# Mutating a minibinder against a STAS/SEC14 domain protein

The target is a STAS/SEC14 domain-containing protein from Gammaproteobacteria.

Target sequence: MMQSKHIHGDREVFLHEDIITARFIGLFNEHGARRITNEIRECVAQMQGKPFAILIDDLQLSGGTPEAYVVLEEYNQWLNTQKLVAKAMVLTSKAHKAIIDKLSPSRLEQNIQYFIDEDSALDWLRSELNRD

Starting binder sequence: NNVERLLNRFRRFLRFSTNDEEIEEIEEKVIFEIFGEIGLDDDDIEIIFFLFKMKIKDGLSEDDVIRFLKLLFPPDQFKKIKTIMIKLIKIRQ

Here is the predicted structure of the unmutated complex.
Amino acid sequence: MMQSKHIHGDREVFLHEDIITARFIGLFNEHGARRITNEIRECVAQMQGKPFAILIDDLQLSGGTPEAYVVLEEYNQWLNTQKLVAKAMVLTSKAHKAIIDKLSPSRLEQNIQYFIDEDSALDWLRSELNRD
Amino acid sequence: NNVERLLNRFRRFLRFSTNDEEIEEIEEKVIFEIFGEIGLDDDDIEIIFFLFKMKIKDGLSEDDVIRFLKLLFPPDQFKKIKTIMIKLIKIRQ
Repeated sequence: MMQSKHIHGDREVFLHEDIITARFIGLFNEHGARRITNEIRECVAQMQGKPFAILIDDLQLSGGTPEAYVVLEEYNQWLNTQKLVAKAMVLTSKAHKAIIDKLSPSRLEQNIQYFIDEDSALDWLRSELNRD
Repeated sequence: NNVERLLNRFRRFLRFSTNDEEIEEIEEKVIFEIFGEIGLDDDDIEIIFFLFKMKIKDGLSEDDVIRFLKLLFPPDQFKKIKTIMIKLIKIRQ
């Protein structure tokens, strides 16, 4: 049972040059979702208004509570006001993709592509960032 | 009916199995058979199996499973899916 006041969901978030990498690990509640999205916001702030890209690694994601997806939709509404050039999603689950698509419609405005491995995702993001 | 027969087969299998990989394989097969019988397509059944795994393996609450089902499926489908999912969860507990 997910305790409402404990943080559930682990992560790794870092900025390298103009690409933010965020790895979602395990099952998320709203507190875990807020922690990882706040860390991404911090990386975006480090870009000082310059264009950037994001790699989302969901290979170890188990899912989340409905409240976690509410936090993700709020975060994606905010992200649509930022200079996001491209977002690469690394995942293998069609069911997870279907759930996110339904519960975070703000993602429809984003330049998103899906990959099964990180190296292919990074190659695409670099290509998108180098466009005129 | 066929749904209850499949649920009873699942109960019997679980009494005699201790291999986690074997159990997950049977869970997947049973879920696809049951929800296929009520007319759901494979994409919808994959979502149902994903929700089932969140409950059984990762500790999502039954109430959260039900809330996801209500969000993801039309009302007439939701009612049928909910009834079966609650039975599947009870079998696995």

Nothing here is measured in the lab: all structures and effects on binding are computational predictions.

## 1. I47F

The first mutant puts phenylalanine in place of I47, which sits on binder helix 3 and rests against the target's A95, A98 and I99. Predicted affinity falls far below that of the parent sequence.

The mutant cannot be placed on the target with confidence. A rigid aromatic ring is probably too bulky for a spot this close to the target helix.

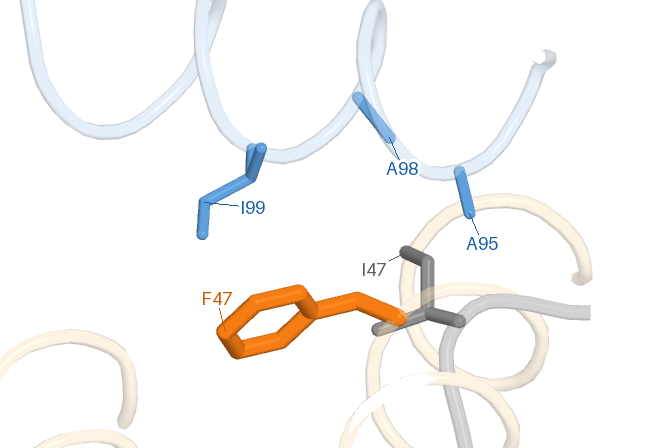
I47F beside target A95, A98 and I99, with the old side chain in gray, the new one in orange and target residues in blue. Each close-up shows one of several predicted models, with close polar atoms joined by dashes; the description keeps to bonds found in a majority of the models.

## 2. M54R

M54, farther along binder helix 3, lies against the target loop residues L27, S62 and G63. The M54R mutant is expected to bind much more weakly than the parent sequence.

Arginine only grazes L27 and S62. Binder D58 also loses its hold on both, including a hydrogen bond to S62, and a new salt bridge from binder D44 to target K102 does not compensate. The long, charged side chain seems to disturb the fit along these loops.

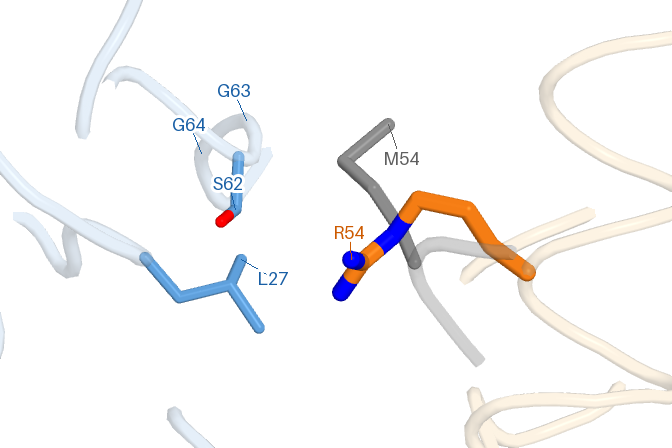
M54R with target L27, S62, G63 and G64.

## 3. E46Y

Tyrosine replaces E46, a binder helix 3 residue that just brushes target K94 and A95. The predicted binding outlook is negative.

The ring makes only glancing contact with A95. It may give up a loose attraction to the positive K94 while burying little surface in return.

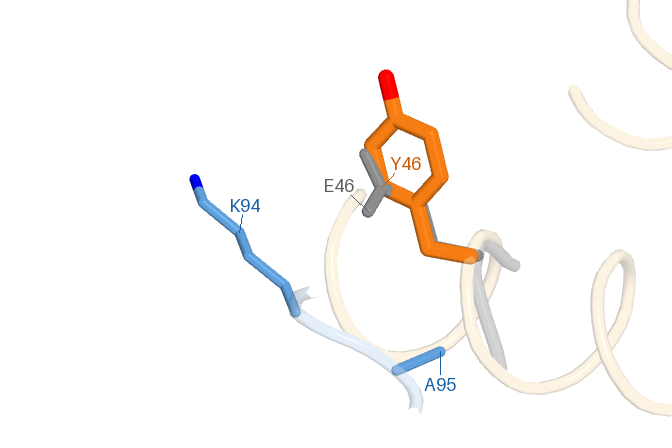
E46Y next to target K94 and A95.

## 4. I47E/L51D

Two acids enter binder helix 3, replacing I47, which contacts target A95, A98 and I99, and L51, which skims I99. This mutant's computed binding is far weaker than that of the parent sequence.

No reliable bound arrangement emerges. Pressing charges against a nonpolar patch probably costs too much in lost hydration, though the blame cannot be divided between the mutations.

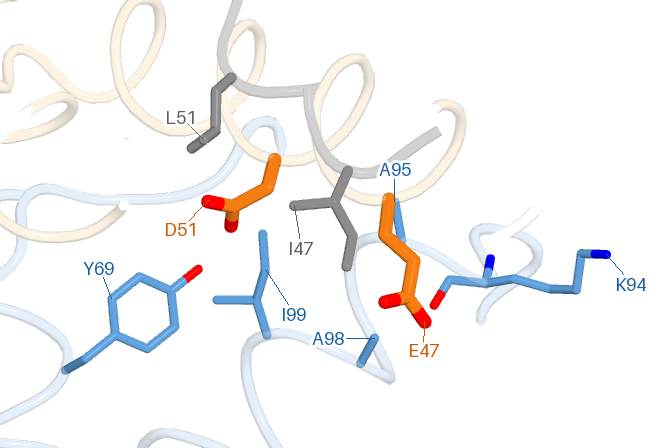
I47E/L51D laid onto the parent's pose, with target Y69, K94, A95, A98 and I99.

## 5. L60E/D64H

L60, in a binder loop, touches target L27 and T65. D64, on binder helix 4, meets target P66 and lies near the similarly charged E67. With L60E/D64H, modelled engagement of the target wanes.

E60 finds no lasting contact, H64 hardly reaches P66, and binder M54 slips off target L27 and G63. Losing the leucine's nonpolar packing is a plausible cause, but the histidine may contribute too.

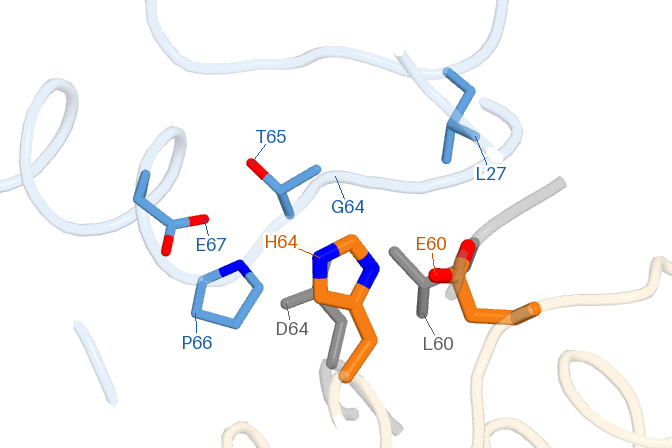
L60E/D64H with target L27, G64, T65, P66 and E67.

## 6. M54Q/R67F

Binder M54 lies on target L27, S62 and G63, while R67 on binder helix 4 touches target P66 and forms a salt bridge with E67. After M54Q/R67F, predicted affinity holds, and the parent sequence stays as it is.

Q54 keeps L27 and S62, and F67 keeps P66 without the salt bridge. Neutral glutamine appears easier to accommodate at 54 than arginine, although the two mutations could be offsetting each other.

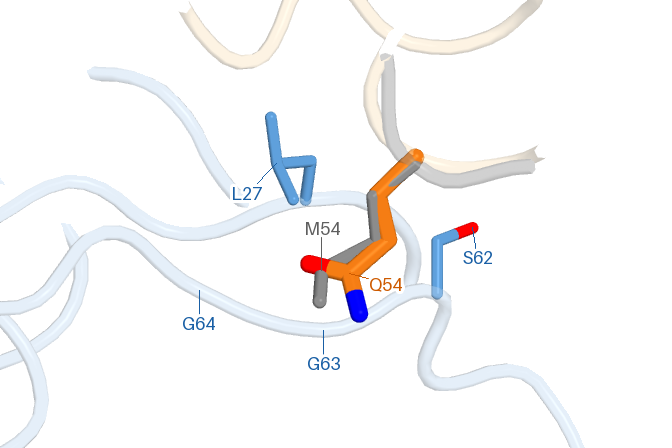
M54Q with target L27, S62, G63 and G64.

## 7. I47V/D58A

Two side chains on binder helix 3 shrink: I47, which contacts target A95, A98 and I99, and D58, which touches target L27 and hydrogen-bonds to S62. Predicted affinity improves, and this mutant becomes the parent sequence.

V47 retains A95 and I99, while A58 retains only L27, so the contacts alone do not explain the gain. Valine may fit more comfortably, or alanine may stabilize the helix and spare L27 a charged neighbor. Neither mutation is tested alone.

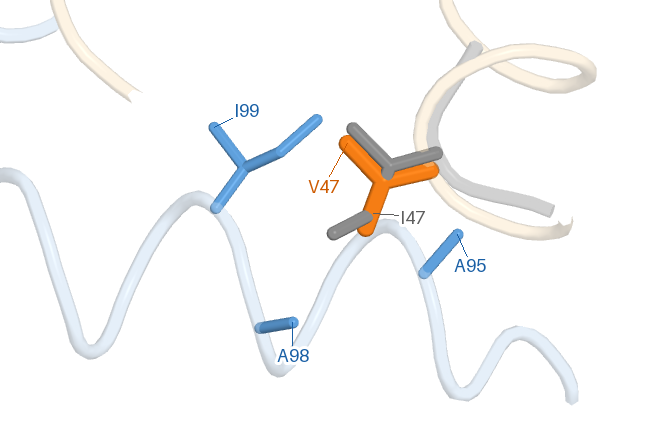
I47V against target A95, A98 and I99.

## 8. D64S

Serine replaces binder D64, which rests on target P66 close to the negative E67. The D64S mutant is expected to bind more weakly than the parent sequence.

S64 still meets P66, and the like-charge pairing is gone. That might look helpful, and the contacts offer no clear reason for the loss.

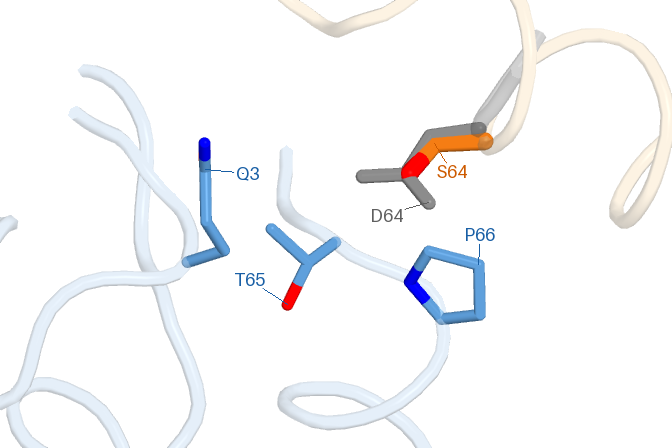
D64S with target Q3, T65 and P66.

## 9. F68L

F68, on binder helix 4, spreads across target G64, T65, P66, Y69 and L103. For F68L, the predicted binding outlook is positive, and the mutation joins I47V/D58A in the parent sequence.

Leucine keeps only P66 and Y69, but its neighbors gain: binder D64 now reaches target T65, and binder L72 reaches target I99 and L103. A smaller hydrophobic side chain may let the rest of the helix settle more snugly.

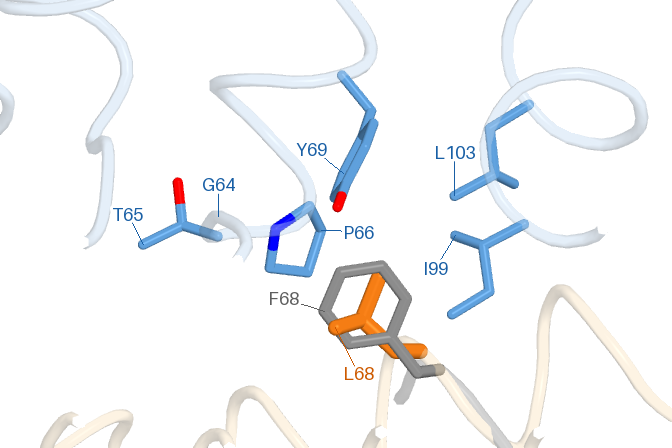
F68L among target G64, T65, P66, Y69, I99 and L103.

## 10. I26V

Valine replaces I26 on binder helix 2, a residue with no stable contact to the target. Computed binding is on par with that of the parent sequence, and the mutation is not kept.

V26 also stays clear of the target, which probably explains why the missing methyl group matters so little.

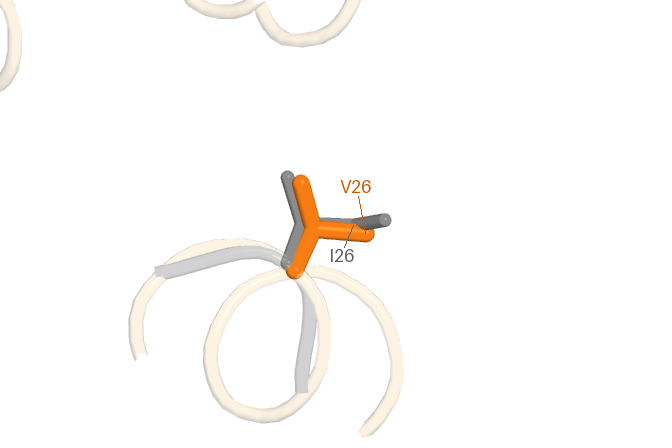
I26V, with no target residue near enough to show.

## 11. L51V

L51, on binder helix 3, lightly touches target I99. With L51V, modelled engagement of the target is essentially unchanged, and the parent keeps its leucine.

Valine brushes I99 in much the same way, suggesting that this position does not need leucine's full reach.

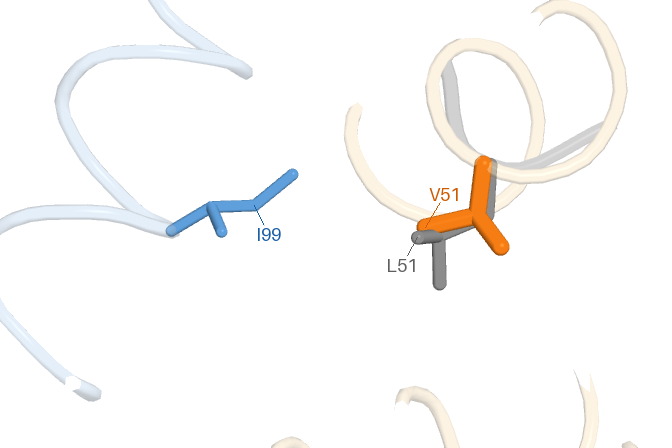
L51V near target I99.

## 12. D64S/R92A

Binder D64, now touching target T65 and P66, again becomes serine. Alanine also replaces R92, which sits off the interface on binder helix 5. Predicted affinity holds, and neither mutation is carried forward.

S64 keeps P66 but loses T65, and A92 makes no lasting contact. Serine's earlier penalty is not apparent here, perhaps because F68L has changed its surroundings or because R92A offsets it.

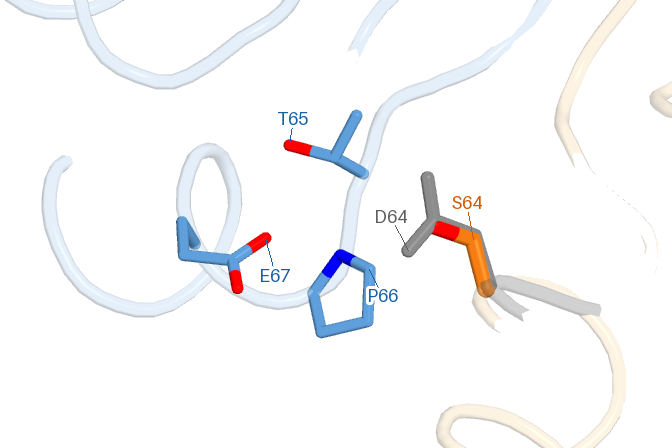
D64S with target T65, P66 and E67.

## 13. I23L/V30I

These conservative swaps alter two residues on binder helix 2, neither in steady contact with the target. Predicted affinity stays at the parent's level, and the pair is left behind.

L23 and I30 remain off the interface, and the binder's fold seems to absorb their small changes in shape.

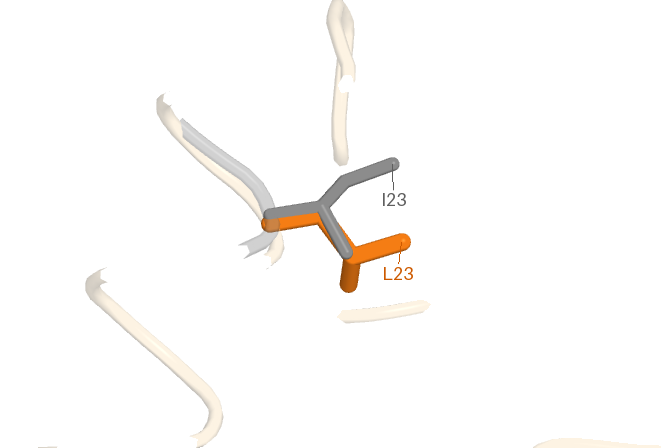
I23L, with no target residue within drawing range.

## 14. R67M/L72M

Two methionines enter binder helix 4. They replace R67, which touches target P66 and pairs with E67, and L72, which lies against target I99, K102 and L103. The mutant is expected to bind about as well as the parent sequence, which remains in place.

M72 preserves the leucine's contacts, and M67 keeps P66. The salt bridge has again vanished without a net penalty, suggesting that it is dispensable, though both tests involve a second mutation.

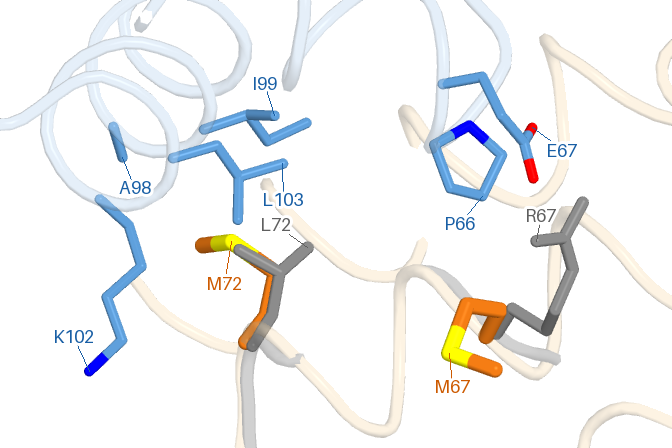
R67M/L72M with target P66, E67, A98, I99, K102 and L103.

## 15. E37Q/K55F

This mutant removes the charges of E37 on binder helix 2 and K55 on helix 3, neither of which holds on to the target. The predicted binding outlook is neutral, and the pair is not adopted.

Neither new residue gains a stable contact. Even on an interface helix, a large hydrophobic group seems to add little unless it reaches the target.

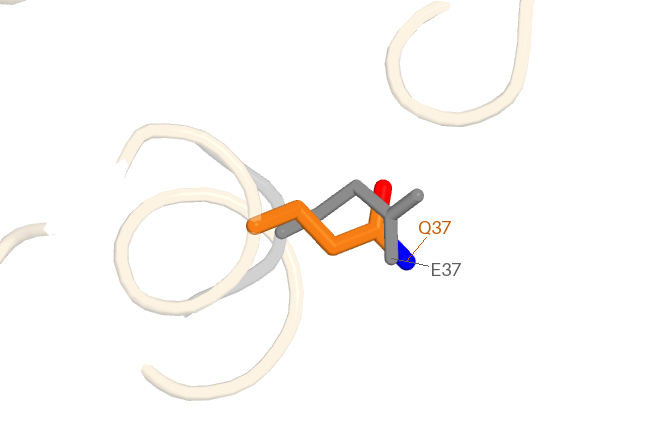
E37Q, with no target residue close enough to appear.

## 16. L51F

Phenylalanine replaces binder L51, which only skims target I99. This mutant's computed binding is weaker than that of the parent sequence.

F51 makes fuller contact with I99, so more contact is not automatically better. Since valine is tolerated here, the ring's bulk may be straining the local fit.

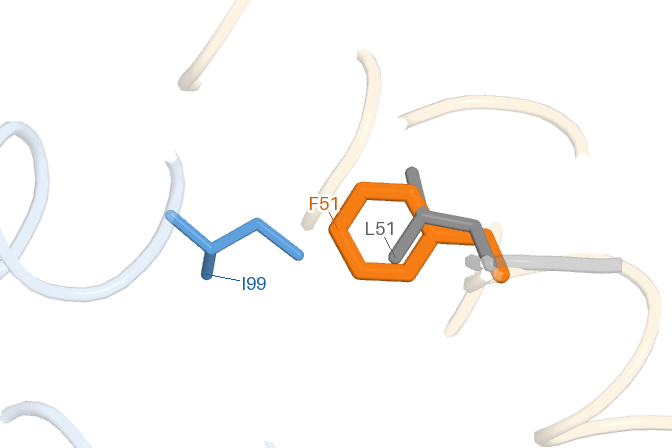
L51F beside target I99.

## 17. E37Q

Binder E37, off the interface on helix 2, now becomes glutamine on its own. Modelled engagement of the target stays about the same, and the parent sequence stands.

Q37 has no lasting target contact either, so the charge here appears to matter little.

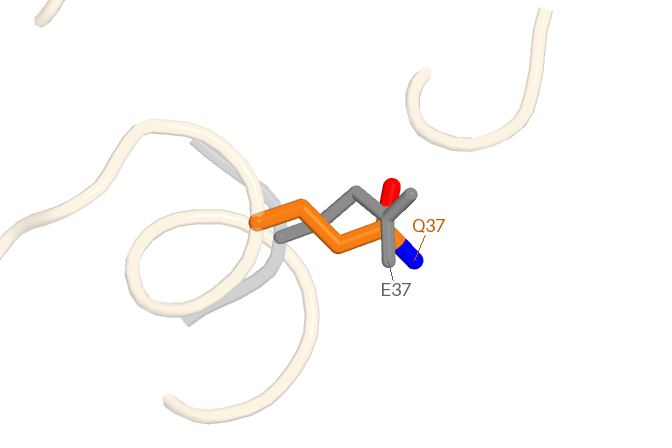
E37Q, with no target residue in range to draw.

## The final design

The best design is I47V/D58A/F68L. Its interface is modelled with confidence, and its predicted binding is far better than that of the starting binder.

Final binder sequence: NNVERLLNRFRRFLRFSTNDEEIEEIEEKVIFEIFGEIGLDDDDIEVIFFLFKMKIKAGLSEDDVIRLLKLLFPPDQFKKIKTIMIKLIKIRQ

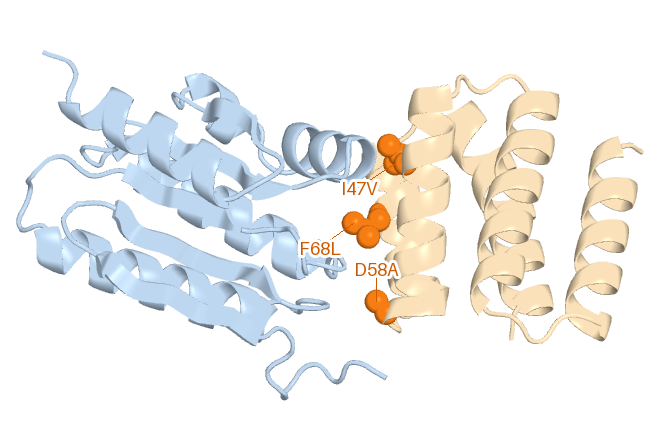
The final complex, with the target in pale blue, the binder in pale orange and the side chains changed by I47V/D58A/F68L as orange spheres.

## What this target wants from a binder

The predictions favor a mostly nonpolar face whose side chains fit without crowding. On binder helix 3, V47 and the aromatic F50 cover target A95 and I99, with F50 also reaching H96, while binder D43 forms a salt bridge with target K94. Positions 43 and 50 are never varied, so their preferences are unknown. Modest aliphatic residues suit 47 and 51, whereas phenylalanine at either, or acids at both, weakens predicted binding.

Along the target's loops, binder M54 meets G63, and binder A58 and L60 gather around L27. Uncharged side chains look best here: methionine or possibly glutamine at 54, alanine at 58 (favored together with V47), and leucine at 60. Arginine at 54 and the L60E/D64H pair are disfavored.

On binder helix 4, D64, R67 and L68 surround target P66, while binder L71 and L72 cover target L103. Leucine is favored over phenylalanine at 68, the only gain traced to a single mutation. Aspartate is the safer choice at 64, position 67 appears to accept other side chains that still reach the proline, and 72 seems to take leucine or methionine.

Above all, the predictions argue against adding bulk or charge where the binder meets the target's nonpolar patches. Every mutation in the final design makes a side chain smaller and leaves it nonpolar.